# Recognizing a Nucleoid-Associated Protein: An Antibody Fv Case Study

The target was a nucleoid-associated protein from a Thermotogota bacterium, possibly one domain of it.

Target sequence: MAKKIKGFGGKSWGGGSGKGSSQINLQMAKVQQMLLEFEEKRQALEESFAERTVEVSVGGGVLKLTATLTYELKDIEVMDEDLAEDWETFKDLLIAGVNQVMQEVTRSREEAYEQLQSEISPNLPGIM

Starting antibody Fv, each chain numbered sequentially from its first residue: VH: EVQLVQSGGDLVQPGGSLRLSCAVSGFTLSKIYMTWVRQAPGRGLEWVSLILLSGSTFYADSVKGRFTISRDNSKNTLYLQMNSLRVEDTAVYYCARFNILNLGENLLDYWGQGTLVTVSS VL: DIQMTQSPSALSASVGDRVTITCQASQDIGSYLNWYQQKPGKAPKLLIYDASNLQTGVPSRFSGGGSGTDFTFTISSLQPEDIATYYCHQTYSIPWTFGQGTKVELK

Predicted complex (target, then binder):
């Protein structure tokens, strides 16, 4: 019964209870340490999101929006002040910019989590 | 179905003037951004000018004060008025549609066929 | 102004070869980079927008990637009809700027 692993593998199943138990306990302690380190790094990453920003450019730079990775708009840069005289165009660009910057926040957060997971994943013994 | 048909290219002397036209069909010019891009013979592409829905205009430094982009929404036609022409303005001029209606896409999806402007004595 | 530097300026390749063109921006432009194909005597044609998205009707052998300052354009298996000059183009800031172009020729 060769399944992809949900537990620890080895030949010390029940027969070598003293030595086998010590190896299993050491492997489990190692896994628990890795999970604690992952959680600490994950919490630090999430705390960093308020200080990290993304910027989007709409209309080829006519409107630029900046948001934190906590979904807070920080700045709206308008290249042409007369844009406000065309309210419908300004509103359309603003809607596009807000939607786009919030999607970029989500993408950046996902990339940050994936990067963290890849730093840990090679050392985890098949935990899903 | 979208078409951009250009006209108005010519041979002119330095210091002369010329107006390029770009007649559009398949979309409403008053609801889309338009731009001019030029290409000197044997050279790469250079952005020239942009007009927004608001009528606001932007220009490359090389043409500021000499070129004017405009549109006539009743004729669905984009224009580039070129004054004080110089030899270095010699290029094929393209009009192009700048599509922003697909939210977050900043791209030139349709181009005119190009028109040659030659500035020489 | 944001300068766009393409490499190489020209290349020769055989039908079926993988072709890679790079484009470097002088500052971070996010993913606001497009790729255009231009055949002699014709207007440019959009192939790839926002660094990696394939325009409708463009063959899947074309692809793009990268973000920030470093971008790539790839033709996975060169065809005779792909002989053209290719341009990258940033739409992050006005003035918009193009790379100098990369001429792709048959060997």
């Amino acid at each position: 019964m060769a399944k992809k692993i949900k537990g620890f593998g080895g030949k010390s199943w029940g027969g070598g209870s003293g030595k086998g138990s010590s190896q299993i306990n050491l492997q489990m302690a190692k896994v628990q340490q890795m999970l604690l380190e992952f959680e600490e790094k994950r919490q630090a990453l999430e705390e960093s999101f308020a200080e990290r920003t993304v910027e989007v450019s709409v209309g080829g730079g006519v409107l630029k929006l900046t948001a934190t990775l906590t979904y807070e708009l920080k700045d709206i840069e308008v290249m042409d002040e007369d844009l406000a005289e065309d309210w419908e165009t300004f509103k359309d660009l603003l809607i596009a910019g807000v939607n786009q910057v919030m999607q970029e926040v989500t993408r950046s957060r996902e990339e940050a989590y994936e990067q963290l997971q890849s730093e840990i994943s090679p050392n985890l013994p098949g935990i899903m | 179905e979208v078409q951009l048909v250009q006209s108005g290219g010519d041979l002119v002397q330095p210091g002369g003037s010329l107006r390029l036209s770009c007649a559009v069909s398949g979309f409403t010019l008053s609801k889309i951004y338009m731009t001019w891009v030029r290409q000197a013979p044997g050279r790469g592409l250079e952005w020239v000018s942009l007009i927004l829905l608001s009528g606001s205009t932007f220009y490359a430094d090389s043409v500021k004060g000499r070129f004017t982009i405009s549109r006539d929404n009743s004729k669905n036609t984009l224009y580039l008025q070129m004054n004080s022409l110089r030899v270095e303005d010699t290029a094929v001029y393209y009009c192009a549609r700048f599509n922003i209606l697909n939210l977050g896409e900043n791209l030139l999806d349709y181009w005119g066929q190009g028109t040659l402007v030659t500035v020489s004595s | 102004d944001i300068q766009m530097t393409q490499s190489p300026s020209a290349l020769s390749a055989s039908v079926g070869d993988r072709v890679t063109i790079t484009c470097q921006a002088s500052q971070d432009i996010g993913s606001y980079l497009n790729w255009y194909q231009q055949k002699p005597g014709k207007a440019p044609k959009l192939l790839i927008y926002d660094a990696s998205n394939l325009q409708t009707g463009v063959p899947s052998r074309f692809s793009g990637g990268g973000s920030g300052t470093d971008f790539t354009f790839t033709i996975s298996s060169l065809q005779p009809e792909d002989i053209a000059t290719y341009y990258c183009h940033q739409t992050y800031s006005i003035p918009w700027t193009f790379g100098q172009g990369t001429k792709v020729e048959l060997k």

Every structure and every binding outcome described here was computed; none of these antibodies was made or tested in a laboratory.

## The D80 Loop and the S57 Strand

The first design combined two substitutions: S to D at heavy-chain position 56, in CDR-H2, and Y to H at light-chain position 92, in CDR-L3. Heavy S56 had hydrogen-bonded to target D80. Light Y92 had hydrogen-bonded to target E55, packed against target S57 and made a backbone hydrogen bond to S57. With both substitutions in place, the binder appeared to underperform the starting design by a wide margin, in prediction, and the starting design remained the incumbent. The model settled on no trustworthy pose, so there were no new contacts to read. One likely factor was charge: D56 would have brought a negative side chain toward the target's own D80. The share owed to H92 could not be separated.

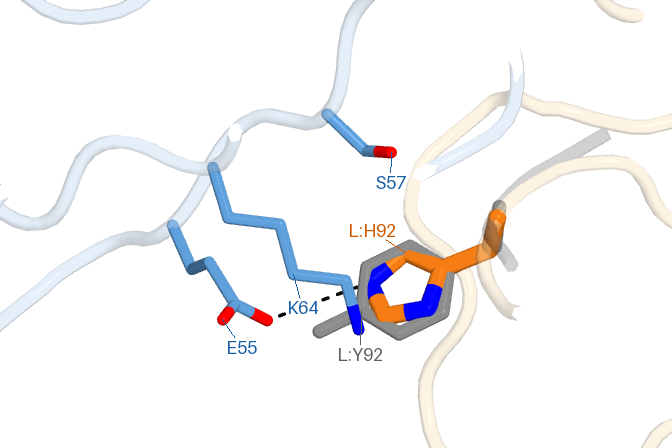
Close-up of Y to H at light-chain position 92, old side chain gray and new one orange, with target residues E55, S57 and K64 in blue. These views use one predicted model apiece and draw its polar contacts as dashes; some don't hold up in repeat predictions, and the text doesn't count them.

The next design carried I to V at heavy-chain position 100, in CDR-H3, and W to F at light-chain position 96, in CDR-L3. Heavy I100 had packed on target G59 and L93. The side chain of light W96 had hydrogen-bonded to the backbone of target G60 while its ring lay against the same glycine. As far as binding the target went, the pair was predicted to be strongly detrimental, and neither substitution was kept. Again no dependable pose emerged. Phenylalanine preserves an aromatic ring but cannot form tryptophan's side-chain hydrogen bond, which may have contributed; the trimmed side chain at heavy position 100 may have mattered as well.

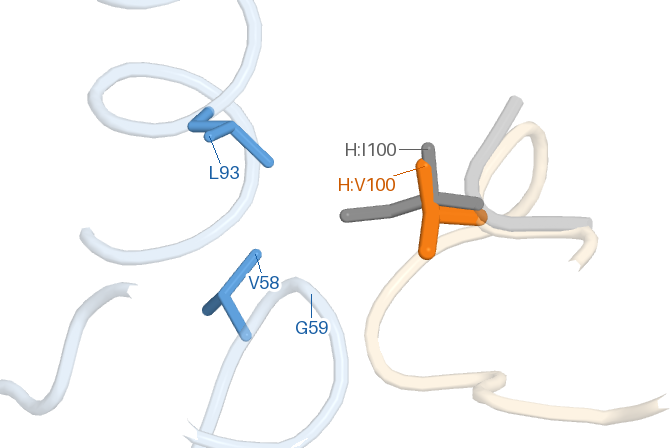
Close-up of I to V at heavy-chain position 100, the variant laid onto the earlier design's pose, with target residues V58, G59 and L93.

## The Heavy-Chain Loops

A third design changed S to D at heavy-chain position 54, in CDR-H2, and F to Y at heavy-chain position 98, in CDR-H3. Heavy S54 had made only slight contact with target L83, whereas heavy F98 had packed on target G59 and G60. The S54D and F98Y variant was predicted to bind the target much worse, and the incumbent stood. The model gave no reliable placement for either new residue. The aspartate probably sat badly beside a stretch of target that already held D80, E81 and D82. What the added hydroxyl at position 98 did could not be told from this pairing.

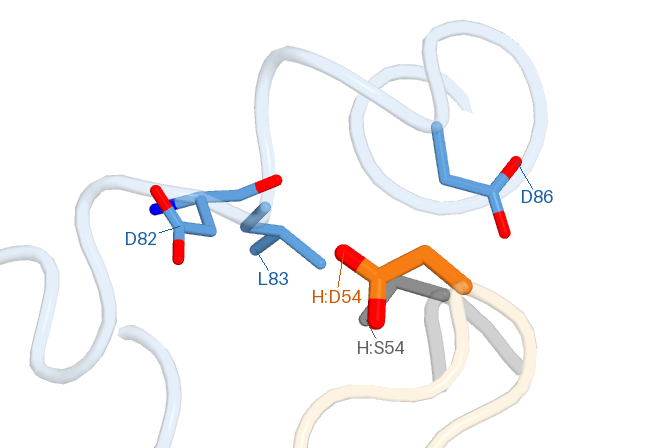
Close-up of S to D at heavy-chain position 54, the variant laid onto the earlier design's pose, with target residues D82, L83 and D86.

Another design paired Y to V at heavy-chain position 33, in CDR-H1, with G to E at heavy-chain position 104, in CDR-H3. Heavy Y33 had touched target G59, T89 and L93 only lightly, and heavy G104 had made a similarly faint contact with target Q100. With the two substitutions in place, the binder appeared to fall far behind the incumbent, by prediction, and both were dropped. No convincing pose was found. The original contacts were too slight to explain so large a loss.

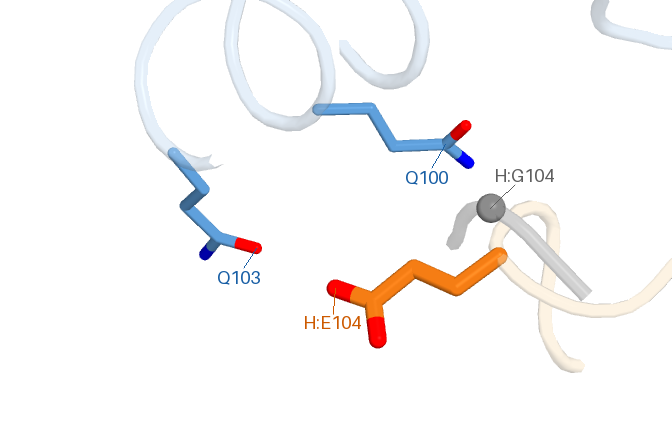
Close-up of G to E at heavy-chain position 104, with target residues Q100 and Q103.

The design that followed returned to heavy-chain position 54, this time with S to N, and added L to K at heavy-chain position 101, in CDR-H3. Heavy S54 had only its faint contact with target L83, and heavy L101 had no steady contact with the target. As far as binding the target went, the pair was predicted to be beneficial, so N54 and K101 were carried forward into a new incumbent. The side chain of N54 hydrogen-bonded to the backbone of target M79 and to target E81. Its backbone hydrogen-bonded to target D80, and it packed on D80 and D82. K101 still made no steady contact. The whole pose shifted: heavy Y33 now packed on and hydrogen-bonded to D80, and the backbone of heavy L53 also hydrogen-bonded to D80. In exchange, heavy N106 lost its hydrogen bond to the backbone of target G59, and light Y32 lost contacts with target V56 and S57. Asparagine probably suited this acidic stretch because it is polar without being negatively charged, though K101 may have shared in the gain.

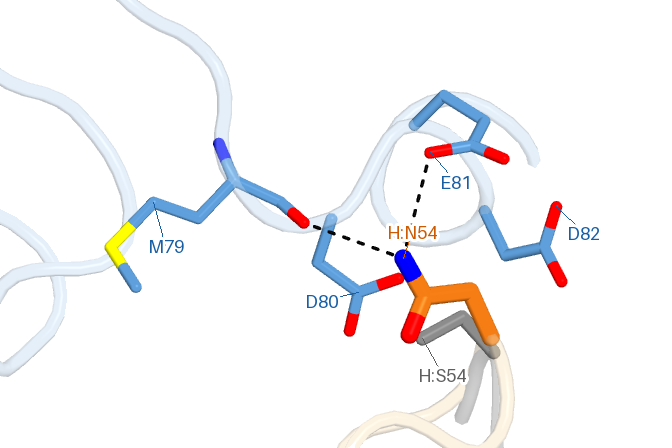
Close-up of S to N at heavy-chain position 54, the old binder laid onto the new pose, with target residues M79, D80, E81 and D82.

## The Hydrophobic Contacts and Light Y92

The next design put W for L at heavy-chain position 53, in CDR-H2, and R for I at heavy-chain position 100, in CDR-H3. In the incumbent, heavy L53 packed on target D80, D82 and L83 while its backbone hydrogen-bonded to D80. Heavy I100 packed on target G59 and L93. The L53W and I100R variant was predicted to bind the target worse, and the incumbent was retained. The modelled pose was a different one, with W53 against target D92 and R100 packing on and hydrogen-bonding to target Q100. Replacing a greasy side chain near L93 with a charged one was a plausible cost, but the two substitutions could not be judged apart.

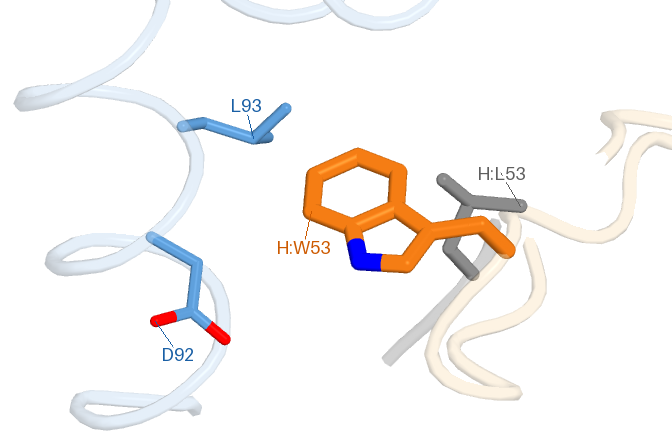
Close-up of L to W at heavy-chain position 53, the old binder laid onto the new pose, with target residues D92 and L93.

A further design joined F to R at heavy-chain position 98 with Y to F at light-chain position 92. Heavy F98 packed on target G60. Light Y92 packed on target V56 and S57, its side chain hydrogen-bonded to the backbone of S57, and its own backbone hydrogen-bonded to S57 and to the backbone of target G61. With these substitutions in place, the binder appeared to underperform the incumbent severely, in prediction, and neither went forward. No credible pose was produced. Phenylalanine has no hydroxyl, so the side-chain hydrogen bond to S57 would probably have been lost; R98 may have done as much harm or more.

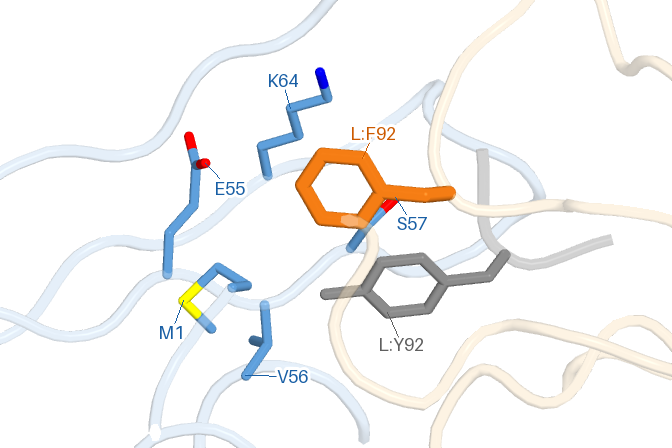
Close-up of Y to F at light-chain position 92, with target residues M1, E55, V56, S57 and K64.

The next pair fell on neighbours in CDR-H2: L to F at heavy-chain position 53 and N to D at heavy-chain position 54. Heavy L53 still packed on target D80, D82 and L83, with its backbone hydrogen bond to D80. Heavy N54 held the contacts with target M79, D80, E81 and D82 that it had gained earlier. As far as binding the target went, this pair was predicted to be severely detrimental, and N54 and L53 stayed. The model offered no pose worth interpreting. The swap at 54 is nearly equal in size but adds a negative charge, which likely met repulsion from the target's acidic residues. The phenylalanine's effect remained unknown.

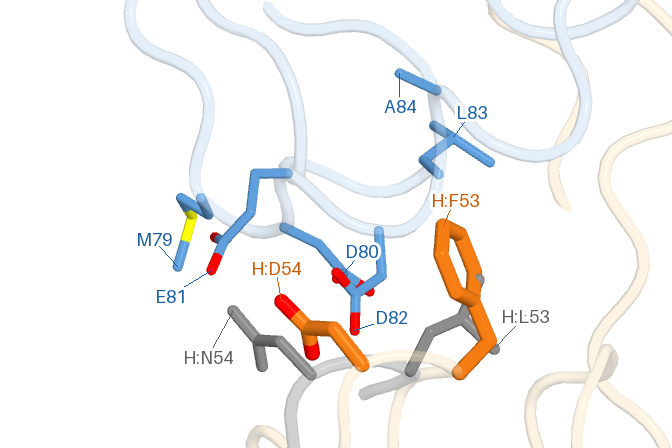
Close-up of L to F at heavy-chain position 53 and N to D at 54, the variant laid onto the earlier design's pose, with target residues M79 to A84.

## The Light-Chain Edge

Attention then moved to the light chain, with G to Y at position 30, in CDR-L1, and S to D at position 93, in CDR-L3. Light G30 made no steady contact, and light S93 only grazed target S57, G60 and G61. The G30Y and S93D variant was predicted to bind the target better, and both substitutions joined the incumbent. Y30 packed on target Q100 and hydrogen-bonded to target E104, while D93 packed on S57 and formed a salt bridge with target K64. Elsewhere, heavy L103 gained packing on target D92 and heavy L53 lost its packing on L83. An aspartate probably worked here because its neighbour on the target was a positively charged lysine. The gain could not be divided between the two positions.

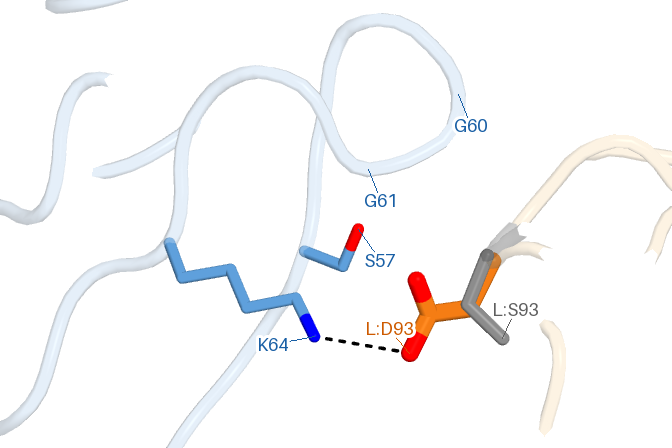
Close-up of S to D at light-chain position 93, with target residues S57, G60, G61 and K64.

The following design changed F to H at heavy-chain position 98 and Y to L at light-chain position 32, in CDR-L1. Heavy F98 now rested only lightly near target G59 and G60, and light Y32 hydrogen-bonded to target Q100. With both substitutions in place, the binder appeared to do far worse than the incumbent, by prediction, and both were set aside. No firm pose resulted. Leucine's side chain cannot hydrogen-bond, so the link to Q100 was probably forfeited, though H98 could equally have been responsible.

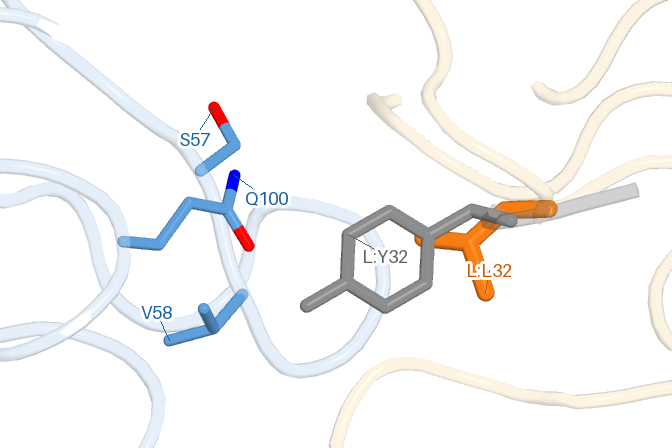
Close-up of Y to L at light-chain position 32, with target residues S57, V58 and Q100.

## CDR-H3 Against the Helices

The next design replaced I with P at heavy-chain position 100 and G with F at heavy-chain position 104, both in CDR-H3. Heavy I100 packed on target L83 and L93, and heavy G104 made no steady contact. As far as binding the target went, the pair was predicted to be detrimental, and the incumbent held. P100 touched nothing steadily, while F104 packed on target A96 and heavy L53 regained its packing on L83. The likeliest reading is that the new hydrophobic contacts did not repay those lost at position 100.

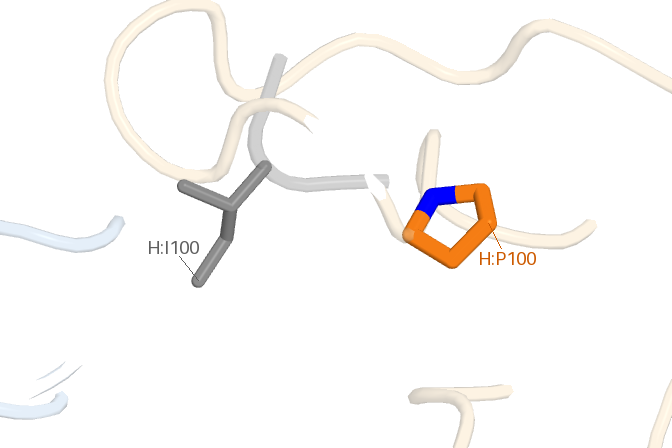
Close-up of I to P at heavy-chain position 100, the old binder laid onto the new pose, with no target residue close enough to be drawn.

Two leucines were then shortened: L to V at heavy-chain position 52, in CDR-H2, and L to A at heavy-chain position 103, in CDR-H3. Heavy L52 packed on target M79 and D80, and heavy L103 packed on target D92. The L52V and L103A variant was predicted to bind the target better, and V52 and A103 were carried forward. V52 kept its packing on D80, and the backbone of A103 hydrogen-bonded to D92. Heavy L53 again packed on L83, light Y32 gained packing on target V58, and light T91 formed a backbone-to-backbone hydrogen bond with target G60. Heavy N54 gave up its hydrogen bond to M79's backbone and its packing on E81. A large greasy side chain against charged D92 was a poor match, so trimming it may have helped; the contribution of V52 was not isolated.

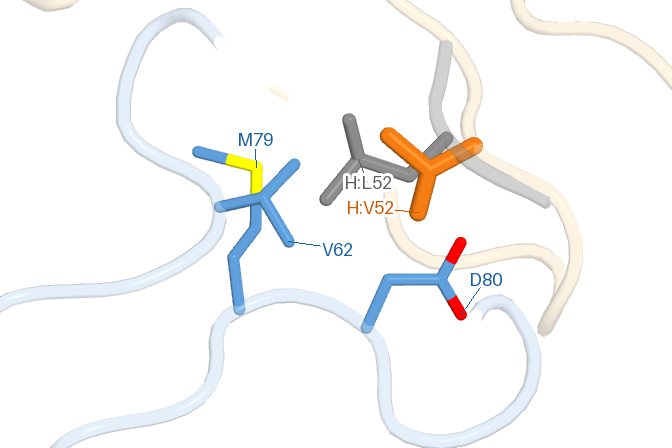
Close-up of L to V at heavy-chain position 52, with target residues V62, M79 and D80.

The next design changed F to K at heavy-chain position 98 and N to Q at heavy-chain position 102, both in CDR-H3. Heavy F98 packed on target G60, and heavy N102 made faint contact with target T89, D92 and L93. With these substitutions in place, the binder appeared to trail the incumbent by a large margin, in prediction, and neither was kept. K98 did hydrogen-bond to the backbone of target G59, but Q102 found no steady contact. Three other contacts vanished: heavy I100 with L93, heavy A103 with D92, and light Y32 with V58. Exchanging an aromatic ring for a charged chain probably sacrificed packing that one hydrogen bond did not replace.

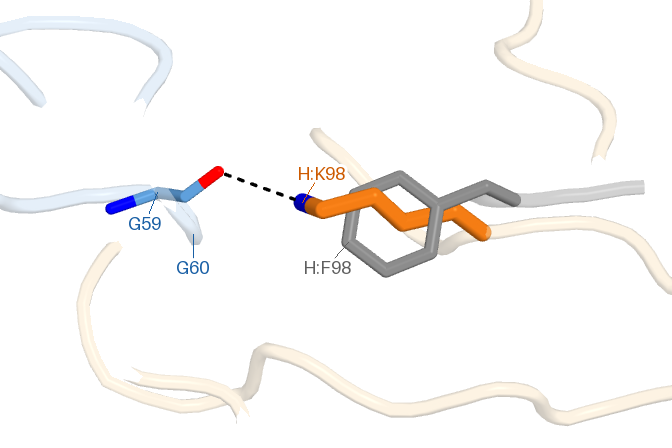
Close-up of F to K at heavy-chain position 98, with target residues G59 and G60.

## CDR-H2 and CDR-L3 Around the D80 Loop

Another design substituted L to Y at heavy-chain position 53 and N to R at heavy-chain position 54. Heavy L53 packed on target D80, D82 and L83, and heavy N54 packed on D80 and D82; the backbones of both hydrogen-bonded to D80. As far as binding the target went, the pair was predicted to be highly detrimental, and the incumbent was unchanged. Y53 packed on target T89 instead, and R54 packed on and formed a salt bridge with target D86. The pose shifted, costing the contact between heavy A103 and D92 and those of light Y30 with Q100 and E104. The opposite charges of R54 and D86 were well matched, yet that bridge apparently did not make up for the contacts given up.

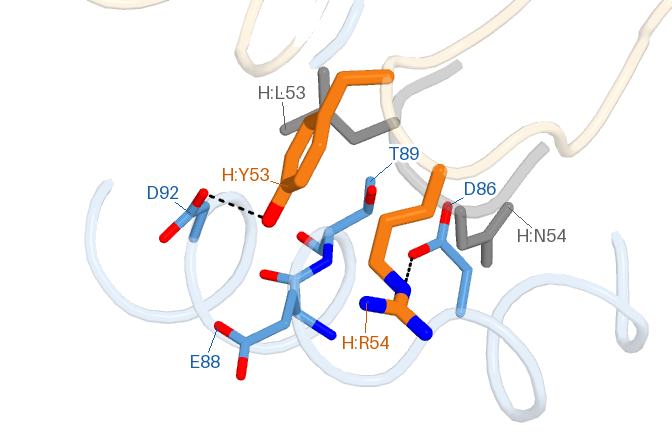
Close-up of L to Y at heavy-chain position 53 and N to R at 54, the old binder laid onto the new pose, with target residues D86, E88, T89 and D92.

The next design altered CDR-L3 with T to V at light-chain position 91 and I to F at light-chain position 94. Light T91 shared a backbone-to-backbone hydrogen bond with target G60, and light I94 packed on target M79. The T91V and I94F variant was predicted to bind the target about as well, and the incumbent was kept. V91 touched G60 only lightly, and F94 packed on target G61 instead of M79. Heavy N54 regained packing on E81, and heavy I100 on G59. Those small gains and losses may simply have balanced.

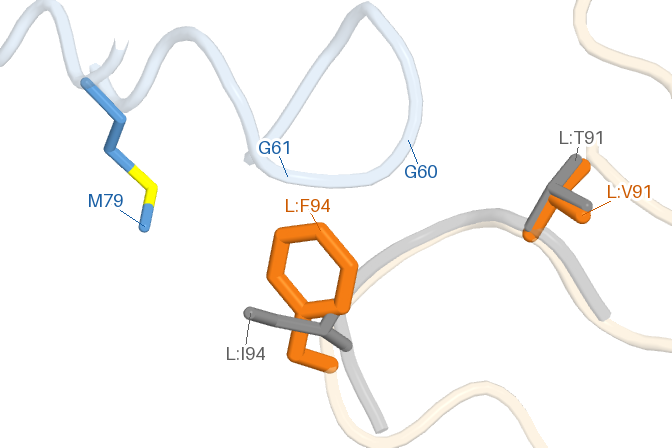
Close-up of T to V at light-chain position 91 and I to F at 94, with target residues G60, G61 and M79.

A further design took L to R at heavy-chain position 53 and S to N at heavy-chain position 56. Heavy L53 had its usual contacts with D80, D82 and L83, while heavy S56 no longer held any steady contact. With both in place, the binder appeared to match the incumbent, in prediction, and the incumbent was left as it was. R53 kept its backbone hydrogen bond to D80 and formed a salt bridge with target E85, and the side chain of N56 hydrogen-bonded to the backbone of M79. Heavy I100 gained packing on target V62 and heavy N102 on D92, while heavy F98 lost its packing on G60. The positive charge of R53 probably offset the lost leucine packing.

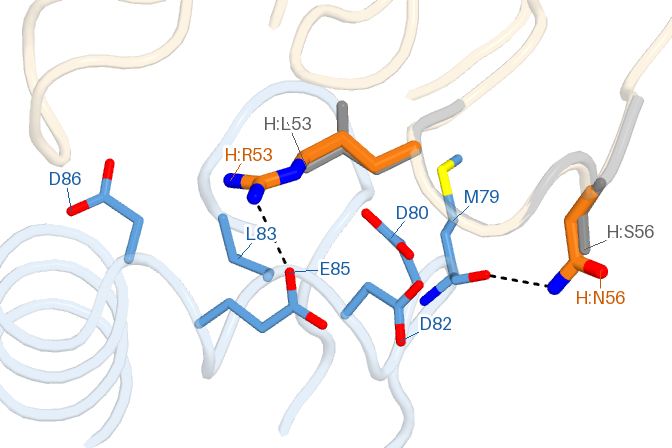
Close-up of L to R at heavy-chain position 53 and S to N at 56, with target residues M79, D80, D82, L83, E85 and D86.

The best design overall was therefore the incumbent that carried V52, N54, K101 and A103 in the heavy chain and Y30 and D93 in the light chain. It was predicted to bind far better than the starting design, and its modelled interface was a confident one.

Best design: VH: EVQLVQSGGDLVQPGGSLRLSCAVSGFTLSKIYMTWVRQAPGRGLEWVSLIVLNGSTFYADSVKGRFTISRDNSKNTLYLQMNSLRVEDTAVYYCARFNIKNAGENLLDYWGQGTLVTVSS VL: DIQMTQSPSALSASVGDRVTITCQASQDIYSYLNWYQQKPGKAPKLLIYDASNLQTGVPSRFSGGGSGTDFTFTISSLQPEDIATYYCHQTYDIPWTFGQGTKVELK

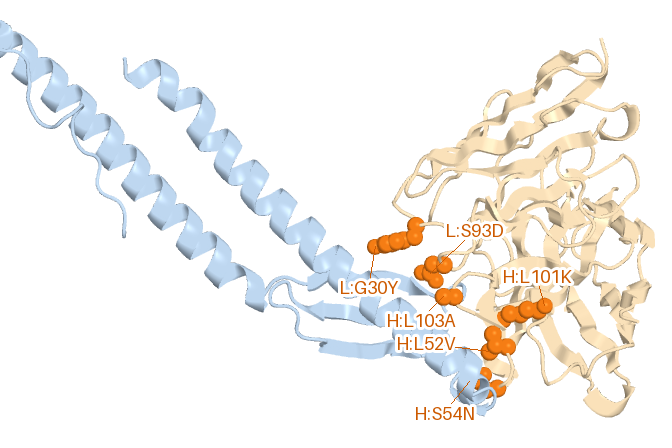
The whole final complex, target pale blue and binder pale orange, with the side chains that differ from the start shown as orange spheres.

## What This Target Wants from a Binder

The predictions favored a CDR-H2 that met the acidic loop around D80 without negative charge. At heavy position 54, asparagine accompanied a gain, while aspartate accompanied a large loss both times it appeared. Arginine there also coincided with a large loss, so positive charge was no simple remedy. At position 56, aspartate was part of a failed pair, whereas asparagine was tolerated. Leucine remained the choice at position 53: tryptophan, phenylalanine and tyrosine all came in losing pairs, and arginine came in a neutral one.

In CDR-H3, the predictions favored phenylalanine at position 98 beside target G59 and G60; tyrosine, arginine, histidine and lysine each coincided with a large loss. Isoleucine at position 100, near L93, also outlasted valine, arginine and proline. Every one of these substitutions had a partner, so the patterns are suggestive, not proven. The smaller V52 and A103 were favored as a pair, and K101 only together with N54.

From the light chain, the predictions favored side chains that combine an aromatic ring with hydrogen bonding: Y92 at S57, Y32 at Q100 and W96 at G60. Y30 and D93 were favored together, with D93 placed opposite K64. Negative charge was thus best reserved for the neighbourhood of a target lysine and kept away from D80, E81 and D82. Positions 91 and 94 appeared more forgiving.